Biochemist: The target is a DUF6924 domain-containing protein from Actinomycetes: MTTLPSSPVLVRTWFGDDDAWAALAEEARTPSEDGFLAHLSLVDDRAFEGMDADALRAKQTAGPIVSFLADETTLTSAEHPVLAVWVLPRADGGFRPFRVLPAHLWSVENNINLANMDWADFTTSTGEDGVFRGF

The starting binder is an antibody Fv, numbered sequentially along each chain: VH: QVQLQQPGAELVKPGASVKLSCKASGYTSNRYVSNWVKQRPGQGLEWIGNIHPLAGYTHYNEKFKNKATLTVDTSSSTAYMQLSSLTSDDSAVYYCANSRKYVAYWGQGTLVTVSA VL: DIVMTQAAPSVPVTPGESVSISCRSSKSLPPFPGFSYVYWFLQRPGQSPQLLIYRASTRASGVPDRFSGSGSGTAFTLRISRVEAEDVGVYYCLQVNEVPLTFGAGTKLELK

This is the structural model for those sequences.
């Protein structure tokens, strides 16, 4: 419980609504129309309640490039905007996280962890509210 | 200029292991994913897996999951692939290739020959 | 696994002709934005592969403009205008959309 998998994760950090988490988990396990899926370990453990991006980075120093948090904003918003976090260590800190809809988790996870795209390819494609809803 | 240097050949016995190297020079290799590719004589290209040098994060083709182990040594800018339990089916040229977005650099390949 | 099919194992050509080499994926490859992660490589006899085209249609640095790539969804094409003797070799497509990364079986370009 003090460690996370070395694979990409979606970590539940807010425990106020179990039905919202269950709905998000189902969305995250659902492939796109073309059959693409984010390869995520879903983590539902109260030990991570309140975890933020900095804490996630501290736990995944030898793992993927991007992982994800489901926080209060995620689980209380109808669209379930998941927080995408650059977890690869950097000397000057990390990239600023952005929000992604569950239907597009596959695009962020696949393309970042395969090094097909940079963080800026996604952050320049978010809406005015900072949410990535696809290209 | 970017170069990926691989030994030209390795002669090994069945059942042994071999560790192939791929040394990068001419750029900051910590941003490039190192890929490994197999090509049997007269045959096509088959992707084995890749490794991200900073994270150590790997992806494997399931066919090679129990055959190949990918590692990196960031201090020497060298990626490694260990092939275990060698058989004649493992006789091939093994390429390393580094890629990020739109750049792909290939080594010259290492010919591995598995012979009694 | 995504299967990349190059239906023609070889294509005979006369120098100066234009040719097209096809590659089809078993799964529709989504555009991002306006491109797919399909790569084309040339392997000349005795050499390692060389990148020609990335993201379906973008020519790699130093590649002559007689090489072009096109396609989306499941169908991708490499076109070579005015084929030269140095263009002989085996052409491979590769998809980089999901693990495992998969090559086509290759198409050999041969002079008549």
């Amino acid at each position: 419980m003090t460690t996370l998998p070395s694979s990409p994760v979606l970590v539940r950090t807010w425990f106020g609504d179990d039905d919202a988490w269950a709905a998000l988990a189902e969305e995250a396990r659902t492939p796109s129309e073309d059959g693409f899926l984010a390869h995520l370990s879903l983590v539902d453990d109260r030990a991570f309640e309140g975890m933020d991006a900095d804490a996630l980075r501290a736990k995944q120093t030898a793992g993927p490039i991007v992982s994800f948090l489901a926080d209060e904003t995620t689980l209380t918003s109808a669209e379930h905007p998941v927080l995408a976090v650059w977890v690869l260590p950097r000397a000057d800190g990390g990239f600023r996280p952005f929000r992604v809809l569950p239907a597009h988790l596959w695009s962020v996870e696949n393309n970042i962890n395969l090094a097909n795209m940079d963080w800026a390819d996604f952050t320049t494609s978010t809406g005015e509210d900072g949410v990535f809803r696809g290209f | 200029q970017v170069q990926l240097q691989q030994p030209g050949a390795e002669l090994v016995k069945p059942g042994a292991s071999v560790k192939l190297s791929c040394k990068a020079s001419g750029y900051t290799s910590n941003r490039y994913v190192s890929n490994w590719v197999k090509q049997r004589p007269g045959q096509g290209l088959e992707w084995i897996g890749n490794i991200h040098p900073l994270a150590g994060y790997t992806h494997y083709n399931e066919k090679f999951k129990n055959k190949a182990t990918l590692t990196v040594d960031t201090s020497s800018s060298t990626a490694y692939m260990q092939l275990s339990s060698l058989t004649s089916d493992d006789s091939a040229v093994y390429y390393c290739a580094n890629s990020r977005k739109y750049v792909a650099y290939w080594g010259q390949g290492t010919l591995v020959t598995v012979s009694a | 696994d995504i299967v990349m099919t190059q239906a023609a194992p070889s294509v005979p050509v006369t120098p100066g002709e234009s040719v097209s080499i096809s590659c089809r994926s078993s799964k529709s490859l989504p555009p991002f934005p306006g491109f797919s992660y399909v790569y084309w490589f040339l392997q000349r006899p005795g050499q390692s592969p060389q990148l020609l085209i990335y993201r379906a249609s973008t020519r790699a640095s130093g590649v002559p403009d007689r090489f072009s790539g096109s396609g989306s969804g499941t169908a991708f094409t490499l076109r070579i205008s005015r084929v030269e003797a140095e263009d002989v070799g085996v052409y491979y497509c590769l998809q980089v959309n999901e693990v495992p990364l998969t090559f086509g079986a290759g198409t050999k370009l041969e002079l008549k």

Where does it sit?

Structural biologist: On a site built from target helix residues such as W106, L114 and D121 and loop residues such as F36, P64 and M117. I call binder residues heavy or light; all others are the target's. Every structure and outcome here comes from comparing predictions, not from measurement. Each step modifies the best design so far, the template.

Biochemist: Does combining heavy R31D, light N97L and light L101S improve binding?

Structural biologist: Yes, in the prediction, and this becomes the template. Light L97 keeps the asparagine's contact with F36 and adds W106, plausibly because leucine suits aromatic neighbours. Heavy D31 newly grazes A115, while light S101 gives up a faint touch on L114. Their contributions can't be separated.

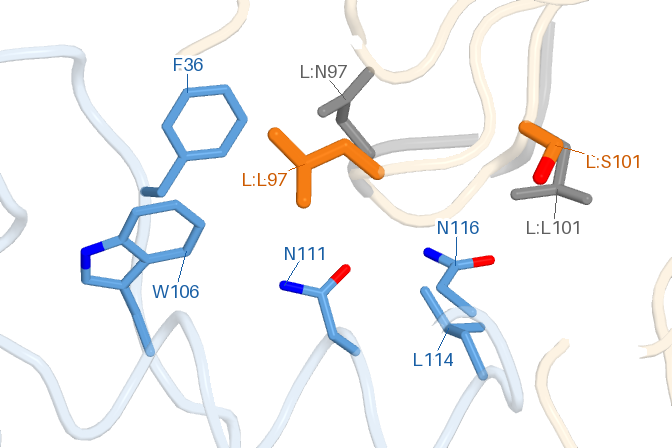
Light N97L and L101S near target F36, W106 and L114, with old side chains gray, new ones orange and target residues blue. Dashes in these pictures mark polar contacts in a single prediction; the description keeps to bonds found in a majority of the models.

Biochemist: Summarise the consequence of heavy Y57N with light L97I.

Structural biologist: Greatly reduced predicted binding. Heavy Y57 lies against P8, G63, P64 and N113, whereas asparagine reaches only G63. Light I97 still meets F36 and W106, so I suspect the lost tyrosine.

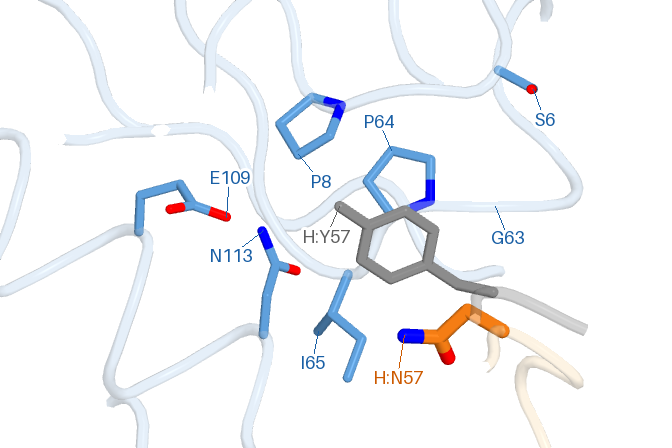
Heavy Y57N beside target P8, G63, P64 and N113.

Biochemist: Is light P31L with light L97F likely to gain or lose affinity?

Structural biologist: It is predicted to lose a great deal. Light position 31 has no stable contact either way. Light F97 adds N110 and N111, while heavy K101 leaves N116 and light P30 leaves D34. These contacts don't readily explain so large a drop.

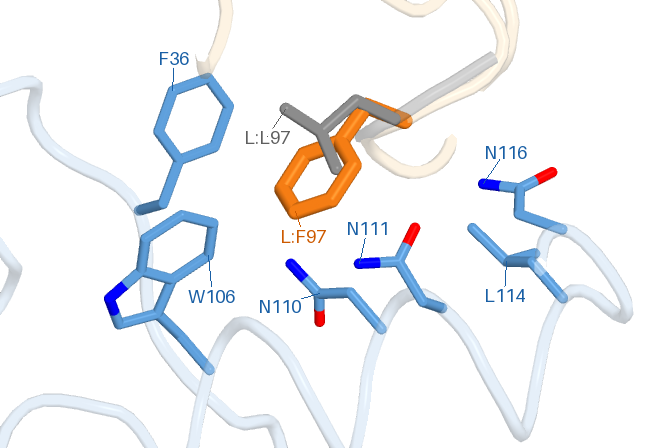
Light L97F among target F36, W106, N110 and N111.

Biochemist: Does the variant with heavy Y57L and light L29F hold on more tightly?

Structural biologist: Seemingly not; its modelled grip stays similar, so the template stands. Heavy L57 loses P8 but keeps G63, P64 and N113, adding a backbone hydrogen bond to G63. Light F29 rests on F36, which the leucine only brushed. Leucine may cover enough of the tyrosine's patch, or the substitutions may offset each other.

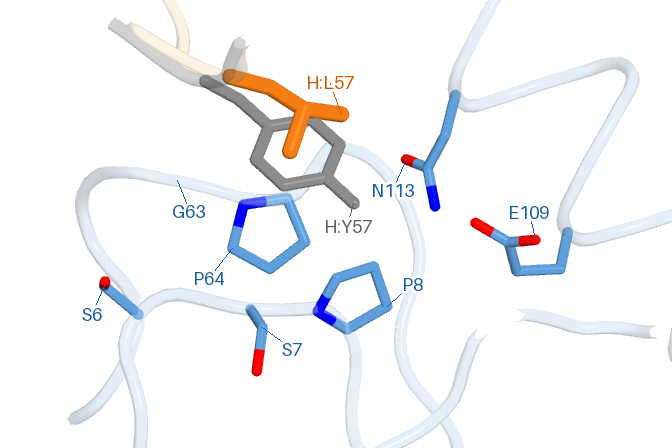
Heavy Y57L beside target P8, G63, P64 and N113.

Biochemist: Weaker or stronger: the binder with light L29D?

Structural biologist: Weaker, by prediction. The leucine's glancing contact with F36 disappears, light I2 also leaves F36, and light K27 leaves D34, although light F35 gains M117 and F135. A charge here may unsettle how CDR-L1 meets the target's F36 loop.

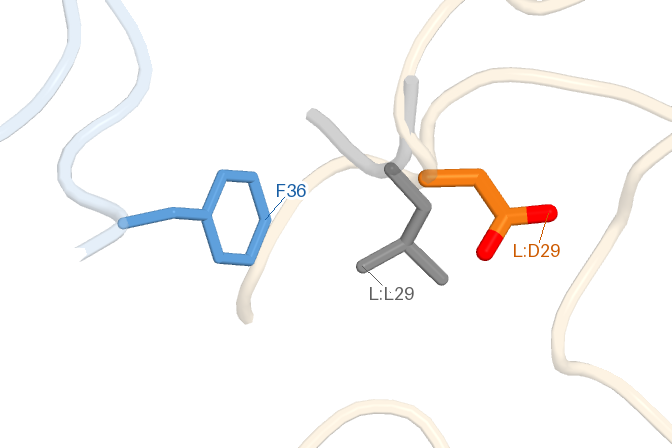
Light L29D near target F36.

Biochemist: Does heavy R100E with light L29G improve binding?

Structural biologist: No, predicted binding is far worse, and the binder can't be placed reliably. In the template, heavy R100 forms a salt bridge with D118, which glutamate would probably repel. Glycine may also loosen CDR-L1.

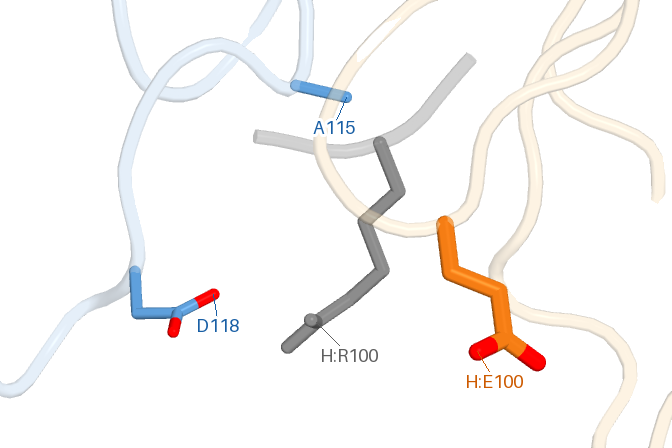
Heavy R100E, overlaid on the template's pose, near target A115 and D118.

Biochemist: Sum up the effect of light P33G, F35Y and Y37K together.

Structural biologist: Sharply reduced binding is expected. Light G33 loses the proline's contact with F135, and light Y35 loses a slight touch on M117. Light K37 lies against N116 and M117 but lacks the tyrosine's hydrogen bond to N111. Removing two rings from this largely nonpolar patch may be the cost.

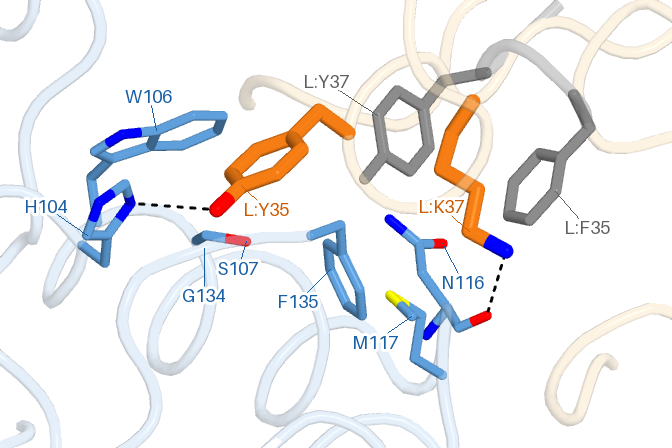
Light Y37K and F35Y near target N116, M117 and F135.

Biochemist: Assess whether heavy Y57A with heavy R100K gains or loses affinity.

Structural biologist: A large loss is predicted, with no trustworthy binding arrangement. Alanine is probably too small to span the tyrosine's patch, and lysine, though still positive, may not reproduce arginine's pairing with D118. Either could be responsible.

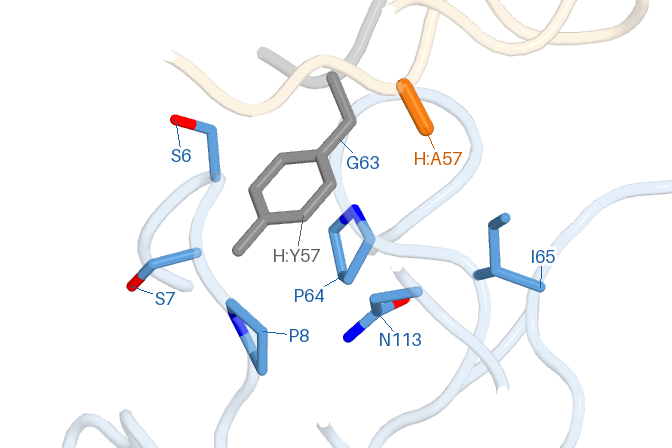
Heavy Y57A with target P8, G63, P64 and N113.

Biochemist: Do light F35Y, L97F and E98Y give a tighter hold?

Structural biologist: Seemingly not; the computed grip loosens greatly. Light Y35 trades its touch on M117 for a hydrogen bond to D121. Light F97 leaves F36 for M117 and F135, and light Y98 adds W106 to F36. But the binder shifts, pulling heavy Y57 off G63 and P64 and breaking heavy R100's salt bridge. Extra bulk in CDR-L3 may displace the heavy chain.

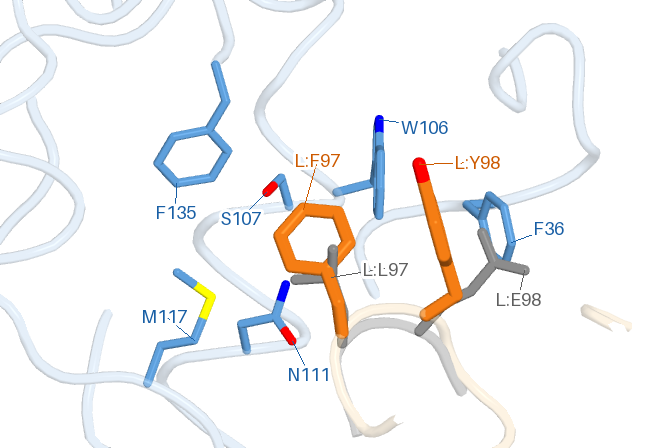
Light L97F and E98Y near target F36, W106, M117 and F135, with the old binder overlaid on the new pose.

Biochemist: Weaker or stronger with light Y37F?

Structural biologist: Stronger in the prediction, and it becomes the template. Removing the hydroxyl sacrifices the hydrogen bond to N111, but the ring keeps M117 and gains N116, while light F32 picks up N111. Perhaps that bond never repaid the cost of stripping water from the hydroxyl.

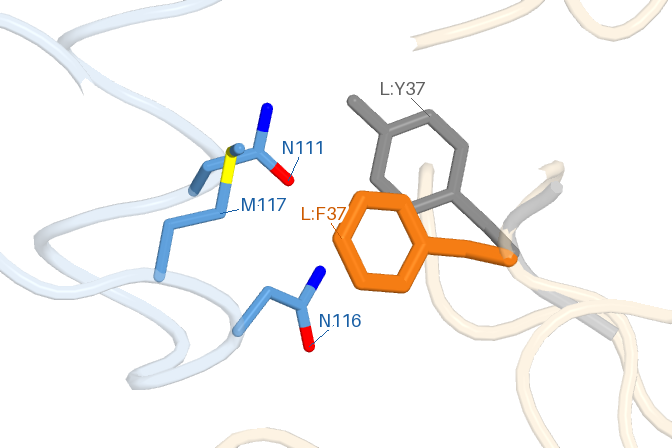
Light Y37F beside target N111, N116 and M117.

Biochemist: Do heavy Y57R, heavy H59Y and light F37I improve binding?

Structural biologist: No, they make predicted binding worse. Heavy R57 keeps P8 and G63 but loses P64 and N113, and light I37 loses M117. Heavy Y59 meets N113 and L114 just as histidine does, so the other two look the likelier causes.

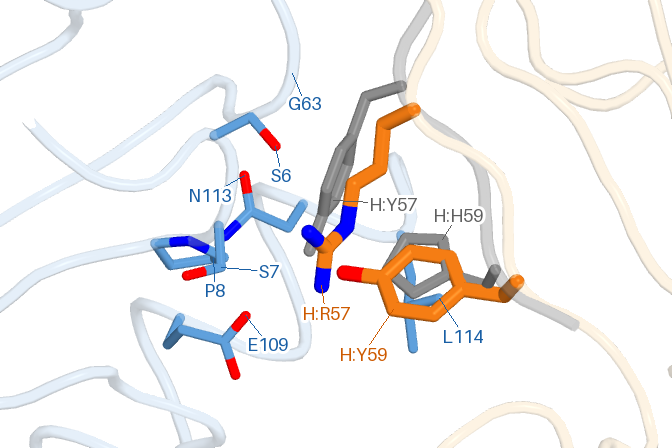
Heavy Y57R and H59Y near target P8, G63, N113 and L114.

Biochemist: Summarise the consequence of heavy A55S with light P33K.

Structural biologist: Enhanced predicted binding, so both enter the template. Where alanine only skims the target, heavy S55 hydrogen-bonds to the G63 backbone. Light K33 keeps the proline's F135 contact, adds M117 and forms a salt bridge with D121. Lysine seems well matched, with a hydrocarbon stem for the nonpolar pair and a charged tip for the acid, though neither substitution is tested alone.

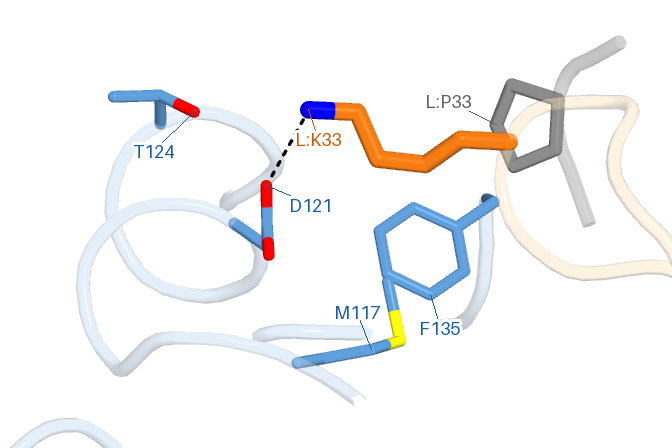
Light P33K beside target M117, D121 and F135.

Biochemist: Is light F32L with light S101L likely to gain or lose affinity?

Structural biologist: A gain is predicted, making this the template. Light L32 touches the same residues as the phenylalanine: W106, S107, M117 and F135. Light L101, the starting residue restored, grazes L114 again. Light P30 regains D34 and light L97 regains W106, which it lost in the previous step, so the loops may settle more snugly.

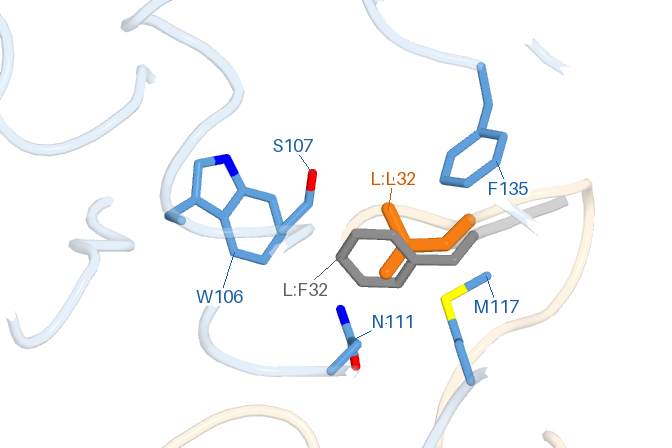
Light F32L among target W106, S107, M117 and F135.

Biochemist: Does the variant with heavy Y57T, heavy H59S and light L32W hold on more tightly?

Structural biologist: Seemingly not; its modelled grip is far looser. Heavy T57 and S59 exchange broad packing for hydrogen bonds to G63 and N113, respectively. Light W32 leaves W106 and S107 and reaches D121, while light K33 loses its salt bridge there, perhaps crowded out.

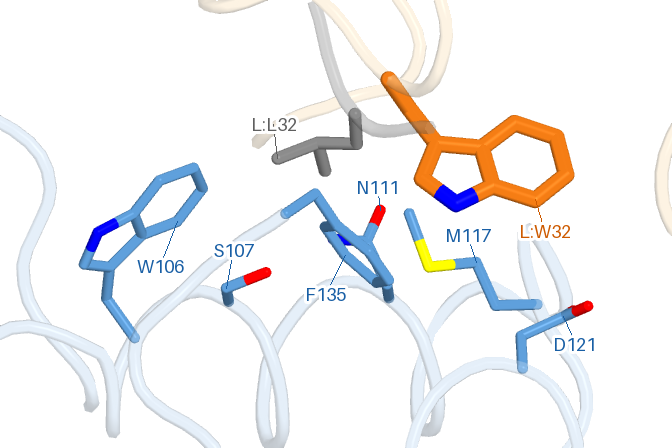
Light L32W near target W106, S107, M117, D121 and F135.

Biochemist: Weaker or stronger: light S28L with light F37N?

Structural biologist: Weaker, as computed. Light L28 firms up a marginal contact with D34, but light N37 gives up N116 and M117 for a hydrogen bond to N111. Again, that bond seems worth less than a well-packed ring.

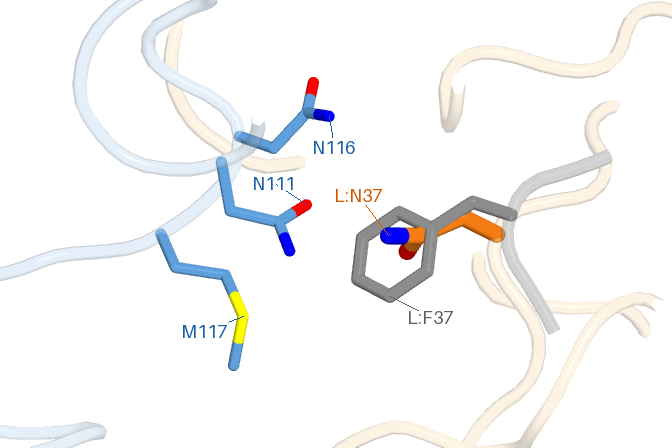
Light F37N beside target N111, N116 and M117.

Biochemist: Does light L32D with light L97D improve binding?

Structural biologist: No, binding is predicted to worsen. Light D32 loses all the leucine's stable contacts, and light D97 keeps F36 but loses W106. Carboxylates probably suit these nonpolar surfaces poorly.

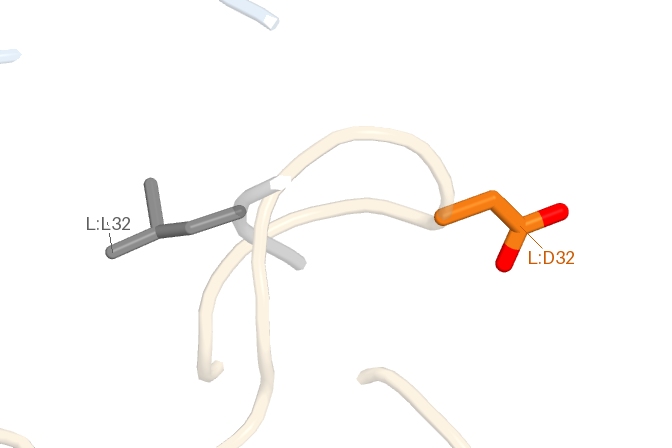
Light L32D, with the old binder overlaid on the new pose.

Biochemist: Which design comes out best?

Structural biologist: The one carrying heavy R31D and A55S with light F32L, P33K, Y37F and N97L. Its interface is confidently modelled, and its predicted binding is far better than the starting design's: VH: QVQLQQPGAELVKPGASVKLSCKASGYTSNDYVSNWVKQRPGQGLEWIGNIHPLSGYTHYNEKFKNKATLTVDTSSSTAYMQLSSLTSDDSAVYYCANSRKYVAYWGQGTLVTVSA VL: DIVMTQAAPSVPVTPGESVSISCRSSKSLPPLKGFSFVYWFLQRPGQSPQLLIYRASTRASGVPDRFSGSGSGTAFTLRISRVEAEDVGVYYCLQVLEVPLTFGAGTKLELK

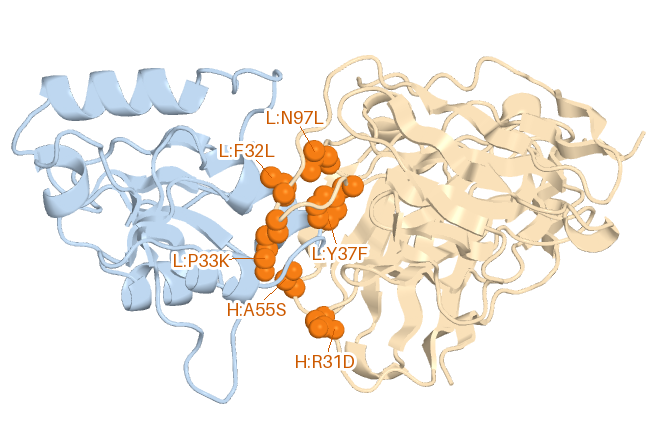
The final complex, with the target pale blue, the binder pale orange and side chains that differ from the start as orange spheres.

Biochemist: What does this target want from a binder?

Structural biologist: The predictions favor fitted nonpolar packing from the light chain: leucine at light 97 against F36 and W106, leucine at light 32 against W106, M117 and F135, and phenylalanine at light 37 against N116 and M117. Only that last gain is isolated by a single substitution. At heavy 57 they favor tyrosine, or possibly leucine, covering P64 and N113.

They also favor particular polar partners: light K33 for D121 and heavy S55 for the G63 backbone. Heavy K101, never varied, bridges D118 and D121. Heavy R100 looks worth keeping, although it is never changed alone and its salt bridge isn't among the final contacts.

They disfavor aspartate at light 29, 32 or 97, bulkier rings such as phenylalanine at light 97 or tryptophan at light 32, and small polar residues at heavy 57 or light 37 that give up packing, even in exchange for a hydrogen bond.